Client: A tryptophan sits in the middle of the site on this bacterial cation transport regulator. How does the binder meet it?

Target: MPYASISELPDAVRDHVPKHAQEIYKEAFNSAWNEYADKDARRGDESREEAAHKVAWAAVKKQYRKGADGDWHAQSPSRKVRTAGRAP

Starting binder: SSSSSSSDDDLRYFIRIMEKVAEMIKKEIDEIASGGGSGSSSARDIIRFLEDVLDDAKDFIKDLKKKL

Co-folded model of the target and the binder:
Amino acid sequence: MPYASISELPDAVRDHVPKHAQEIYKEAFNSAWNEYADKDARRGDESREEAAHKVAWAAVKKQYRKGADGDWHAQSPSRKVRTAGRAP
Amino acid sequence: SSSSSSSDDDLRYFIRIMEKVAEMIKKEIDEIASGGGSGSSSARDIIRFLEDVLDDAKDFIKDLKKKL
């Protein structure tokens, strides 16, 4: 079931990542949850909830990384130039 | 709230979710690594990202299990 606010996220998530990452988790989860309403959009052996949590976790990791100090830091965007583009 | 049984059930459920998430990420890595594009810089960047996600997911699962 989609989350209306970060306070509705599992306590495990709320205790693990900072509030700004929780917002990303929630929004990515809700987006994936809606996308996976159609069973054909999933990879077959995944439940809707499992797929949505995977997307949410990956979205947080795109934006933040956990430092050695245990704090989460915003990552540089993936602005490394993809000079290869699409290889023929 | 104060109910320990309900809270532990929620945590166990979420741990199972994260274990499946880690399994799915590992499968994605394997698919990309076995695909024809595994030598490309884009494929290597994607694999590095997914490996980082997988490592953090495993660490998260370990921490959650300690709370049980």

Consultant: Two binder helices surround target W57 with M18, A57 and F60, while acidic binder residues pair with target K54 and K61. Every structure and binding change here is computed, not measured. The starting binder is our first reference.

Client: What does K to R at position 20 do?

Consultant: Predicted binding is about the same. Arginine keeps the contact with target E50 and adds a salt bridge to it, without evident benefit.

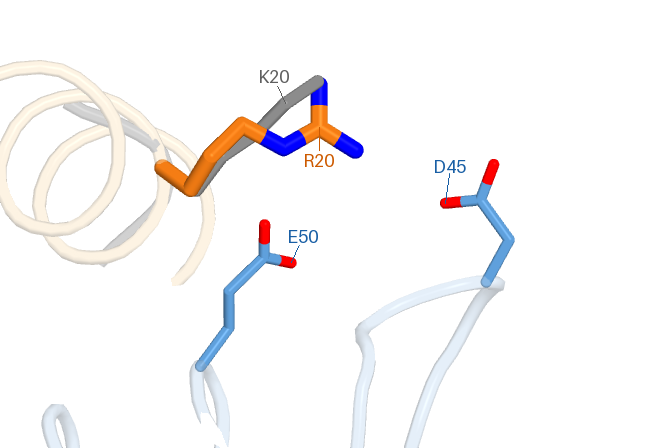
K to R at position 20 near target D45 and E50, with the old side chain gray, the new one orange and target residues blue. Each close-up shows one of several predicted models, with close polar atoms joined by dashes; the description keeps to bonds found in a majority of the models.

Client: And L to K at position 64?

Consultant: A large predicted loss. Leucine rests against target A12, and with lysine the binder cannot be placed reliably. A charge probably suits that nonpolar spot poorly.

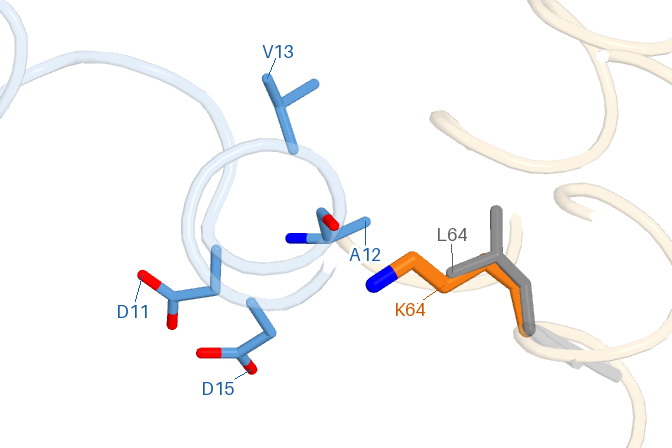
L to K at position 64, overlaid on the reference pose near target A12 and D15.

Client: What about V to L at position 21?

Consultant: Predicted binding is much weaker. Valine touches target H53 and K54; leucine trades H53 for W57, and binder I25 and F49 each lose a contact. The longer side chain may disturb how the helices sit.

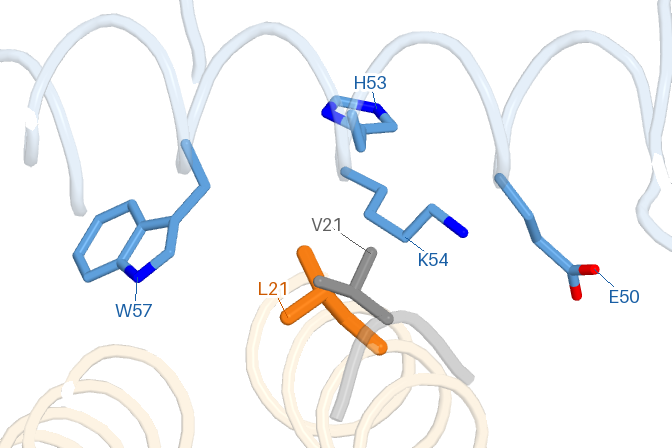
V to L at position 21, with target H53, K54 and W57.

Client: Suppose we combine E to R at position 28, D to K at position 56 and F to L at position 60.

Consultant: The predicted loss is large, with no dependable pose. Both acids paired with target lysines, K54 and K61, so reversing them plausibly causes repulsion. The ring beside target W57 also disappears, so blame cannot be assigned.

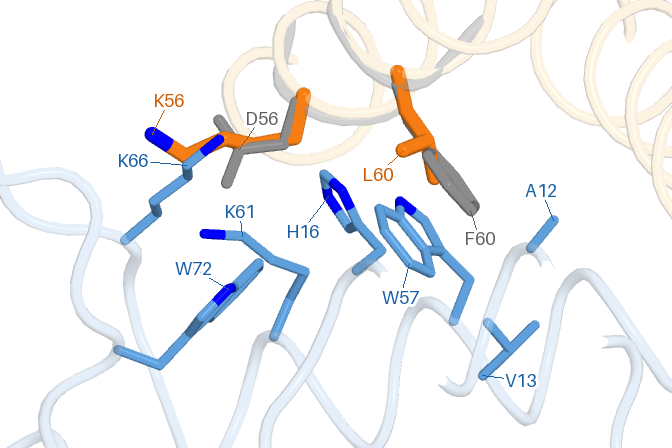
F to L at position 60 and D to K at position 56, overlaid on the reference pose near target W57 and K61.

Client: How does M to I at position 24 fare?

Consultant: Essentially unchanged in predicted binding. Isoleucine still touches target E46 and K54 but leaves E50, a contact that seems dispensable.

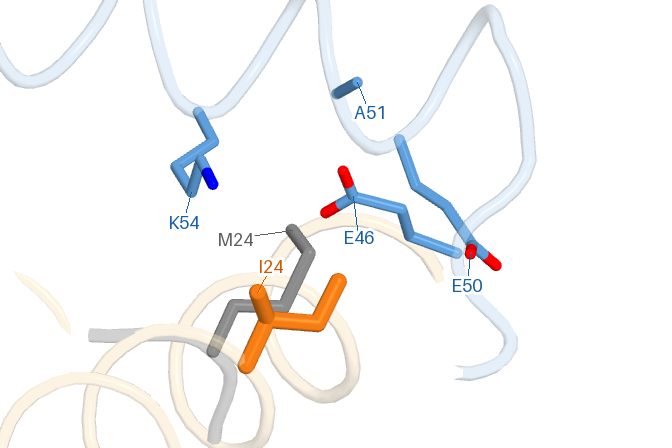
M to I at position 24, with target E46, E50 and K54.

Client: And M to F at position 18, M to L at position 24 and K to S at position 27?

Consultant: Predicted binding holds level. Phenylalanine takes over methionine's contact with target W57, leucine keeps target E46 and K54, and position 27 has no lasting contact either way.

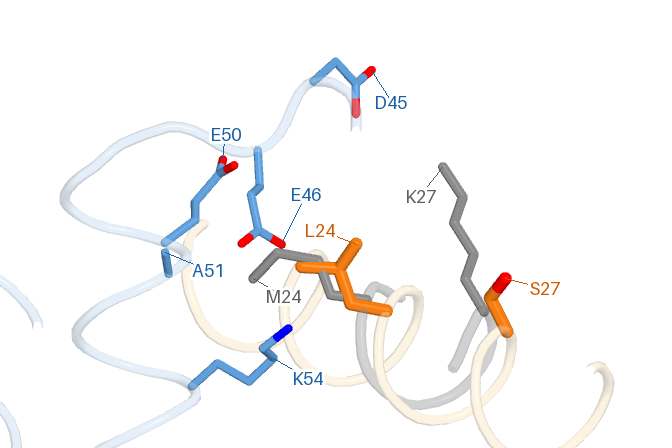
M to L at position 24 and K to S at position 27, near target E46 and K54.

Client: What of F to W at position 14, D to Q at position 52 and A to T at position 57?

Consultant: That gives a predicted loss. Tryptophan exchanges target A12 for Y25, glutamine swaps a salt bridge to target K61 for a hydrogen bond to R65, and threonine hydrogen-bonds to target W57. The new bonds apparently do not repay what is lost, including packing elsewhere.

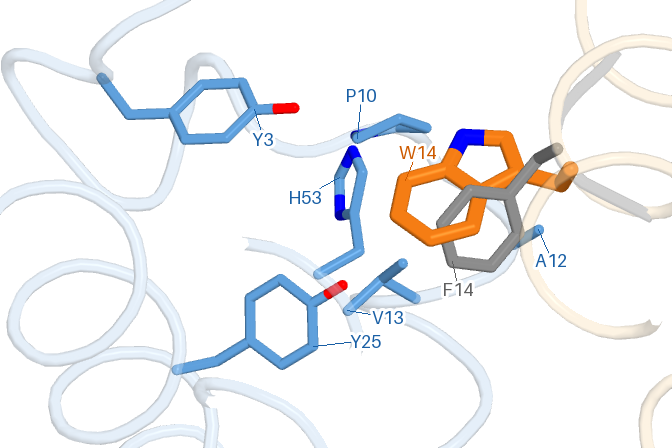
F to W at position 14, among target P10, A12, Y25 and H53.

Client: Take I to Y at position 25, F to I at position 60 and L to Y at position 64.

Consultant: Predicted binding is far weaker. Both tyrosines add hydrogen bonds to the target backbone, while isoleucine keeps target H16 and W57 but loses A12. Removing the ring may matter, though this candidate doesn't isolate it.

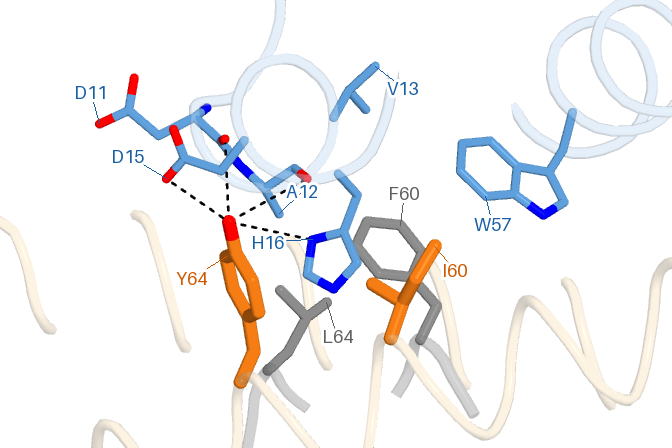
F to I at position 60 and L to Y at position 64, with target A12, H16 and W57.

Client: And I to Q at position 25, V to M at position 53 and F to Y at position 60?

Consultant: Again a large predicted loss. The original residues lie against target K54, K61 and the patch around W57, respectively. Added polarity or bulk could interfere, but no trustworthy pose emerges to explain it.

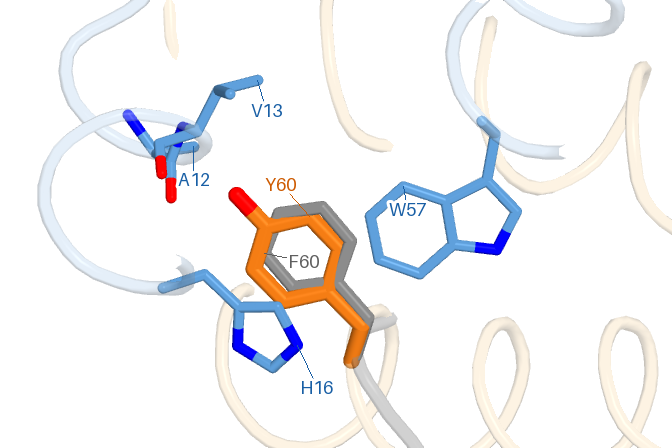
F to Y at position 60, overlaid on the reference pose near target H16 and W57.

Client: What does V to A at position 53 do?

Consultant: It brings a predicted gain and becomes the reference. Alanine still touches target K61, and its backbone now hydrogen-bonds to target W57, while binder D56 reaches target K66. A smaller side chain probably lets the second helix settle closer.

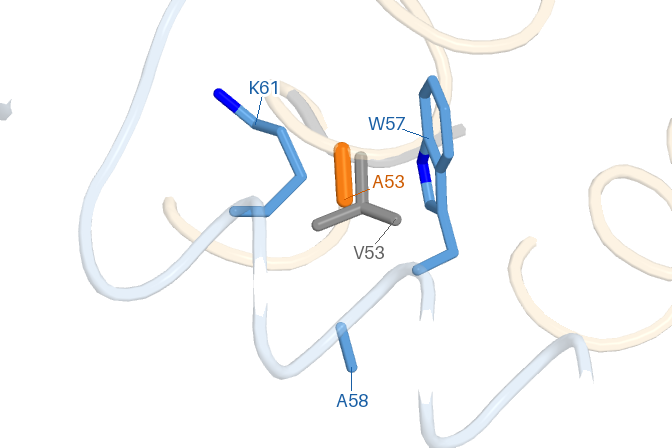
V to A at position 53, with target W57, A58 and K61.

Client: From there, A to F at position 57?

Consultant: Predicted binding is weaker. Phenylalanine touches target W57 as alanine does, but binder M18 and V21 lose that tryptophan, suggesting the ring crowds them away.

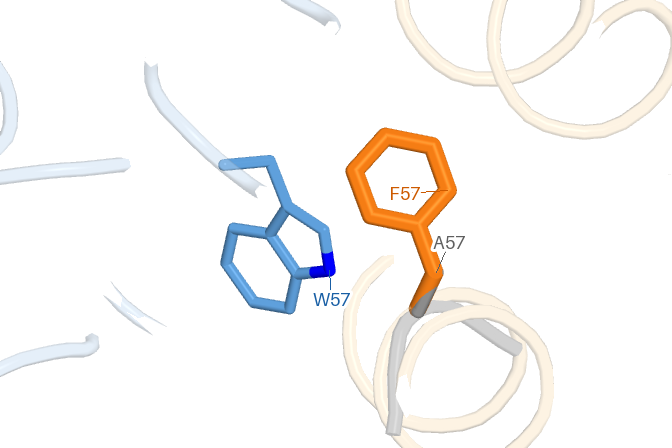
A to F at position 57, beside target W57.

Client: How about K to E at position 20, M to Y at position 24 and F to K at position 60?

Consultant: A large loss is predicted, and the binder's placement is uncertain. An acid replaces the lysine beside target E50, and a charge replaces the ring against target W57. Either could hurt, as could the bulkier tyrosine.

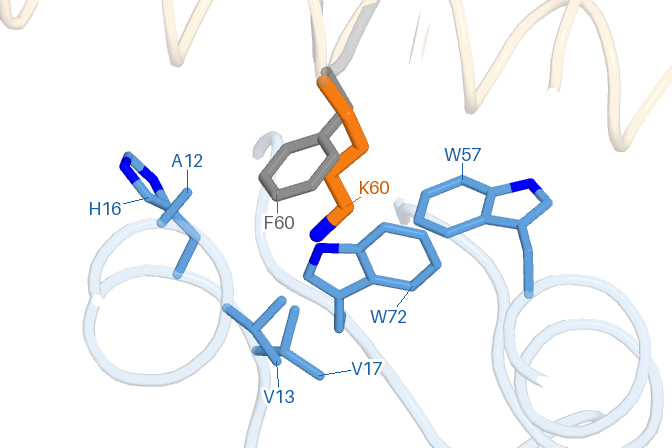
F to K at position 60, overlaid on the reference pose near target A12, H16 and W57.

Client: What does K to R at position 20 do in this reference?

Consultant: Predicted binding hardly moves. As before, arginine adds a salt bridge to its contact with target E50.

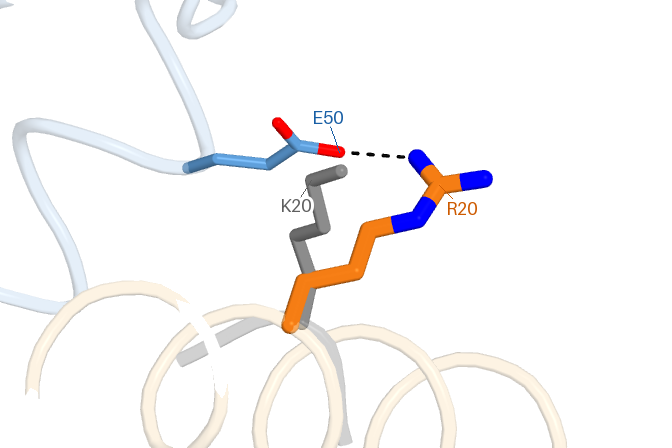
K to R at position 20, beside target E50.

Client: And E to D at position 28, G to A at position 35 and I to R at position 46?

Consultant: No appreciable change is predicted. The shorter acid still pairs with target K54, and the other two positions make no persistent contact before or after.

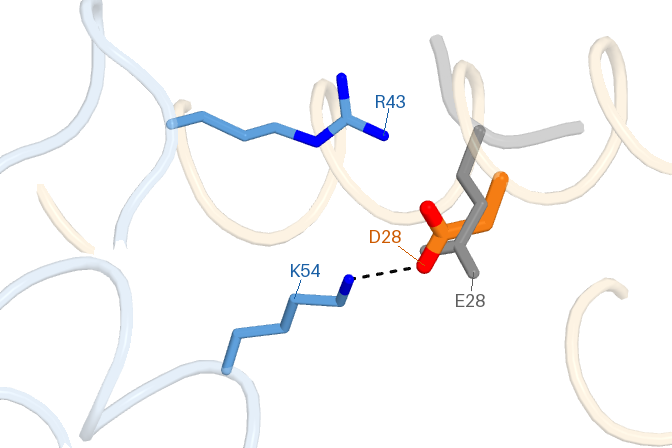
E to D at position 28, with target R43 and K54.

Client: What about M to E at position 24?

Consultant: The prediction stays level. Glutamate gives up target E50 and K54 and sits near the like charge of target E46, so this position seems tolerant.

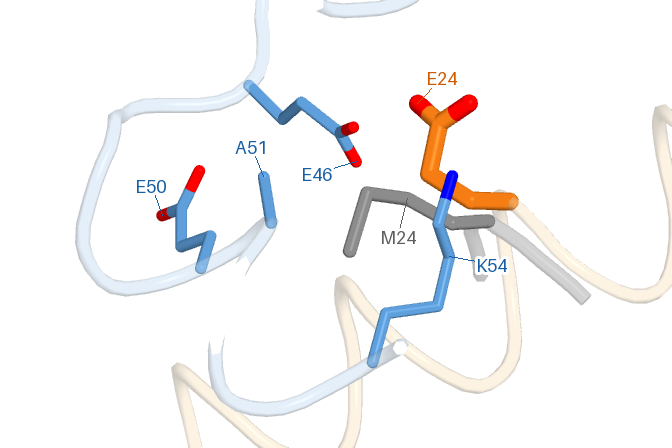
M to E at position 24, with target E46, E50 and K54.

Client: Consider F to V at position 14, V to L at position 21 and E to D at position 28.

Consultant: This candidate shows a predicted loss. Valine no longer reaches target H53, while leucine and aspartate keep their positions' partners. Leucine is also suspect, given its earlier result alone.

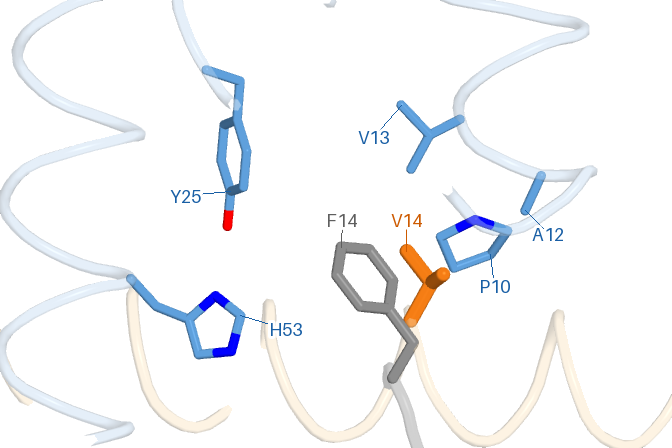
F to V at position 14, with target P10, A12, V13 and H53.

Client: And D to R at position 10, K to R at position 27 and A to G at position 57?

Consultant: Predicted binding is stronger, making this the reference. Positions 10 and 27 previously lacked stable partners; now R10 pairs with target D11, and R27 with target D45 and E46, despite target R43 nearby. Glycine only grazes target W57. The salt bridges plausibly help, but no mutation is tested separately.

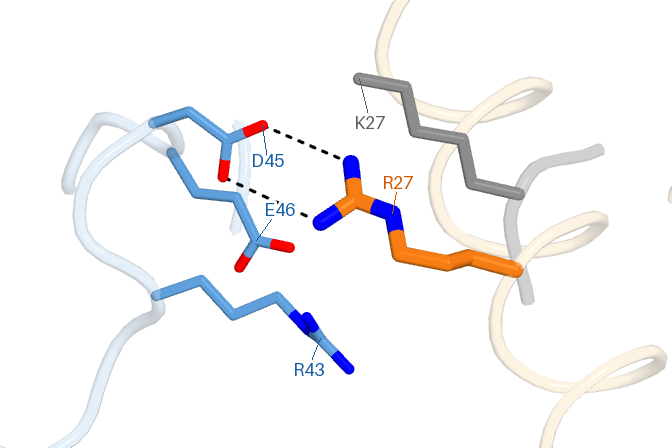
K to R at position 27, with target R43, D45 and E46.

Client: What does I to R at position 46 do alone?

Consultant: Predicted binding is comparable. Neither side chain engages the target steadily. Binder R10 loses its bridge to target D11, hinting that this pair is not essential.

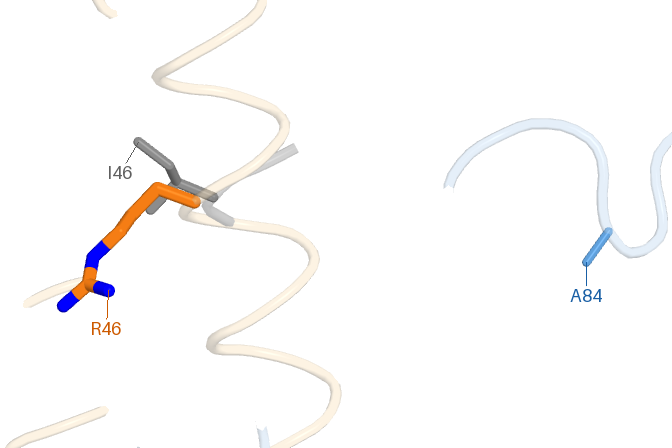
I to R at position 46, with target A84.

Client: And K to R at position 20, E to D at position 28 and I to R at position 46?

Consultant: There is little predicted difference. R20 bridges to target E50 where lysine bridges to target D45, D28 keeps target K54, and R46 has no regular partner.

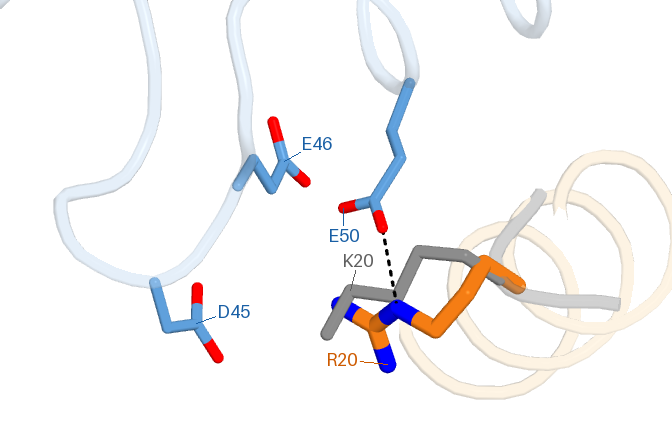
K to R at position 20, with target D45, E46 and E50.

Client: Which design comes out best?

Consultant: The one carrying V to A at position 53, D to R at position 10, K to R at position 27 and A to G at position 57. Its predicted binding is much stronger than the starting binder's, and its interface is modelled with confidence.

Final binder: SSSSSSSDDRLRYFIRIMEKVAEMIKREIDEIASGGGSGSSSARDIIRFLEDALDDGKDFIKDLKKKL

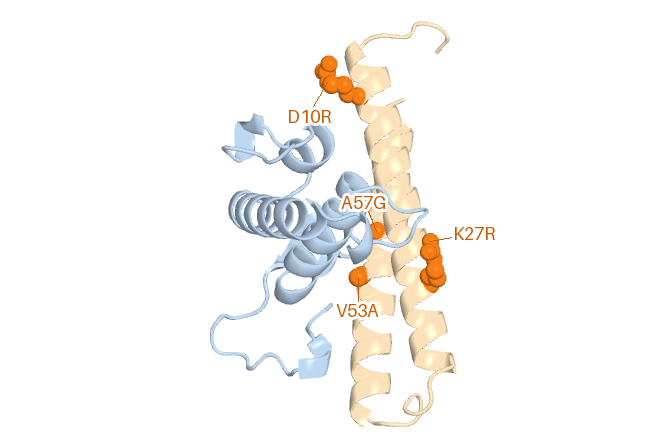
The final complex, with the target pale blue, the binder pale orange and side chains that differ from the start as orange spheres.

Client: So what does this target want?

Consultant: The predictions favor a nonpolar core: binder F14 against target P10, A12, V13 and H53, binder M18 and F60 against target W57, and binder L64 against target A12. Keeping phenylalanine at 14 and 60 looks prudent, although their replacements always come with other mutations. Near target W57, compact residues are favored: valine at 21, alanine at 53, and alanine or glycine at 57.

Around that core, they favor complementary charges: binder acids at 28, 52 and 56 facing target K54 and K61, and probably arginines at 10 and 27 facing target acids. Binder positions 24 and 46 tolerate change. The predictions argue against lysine at 64, extra bulk at 21 or 57 and, less certainly, reversing the charges that face the target.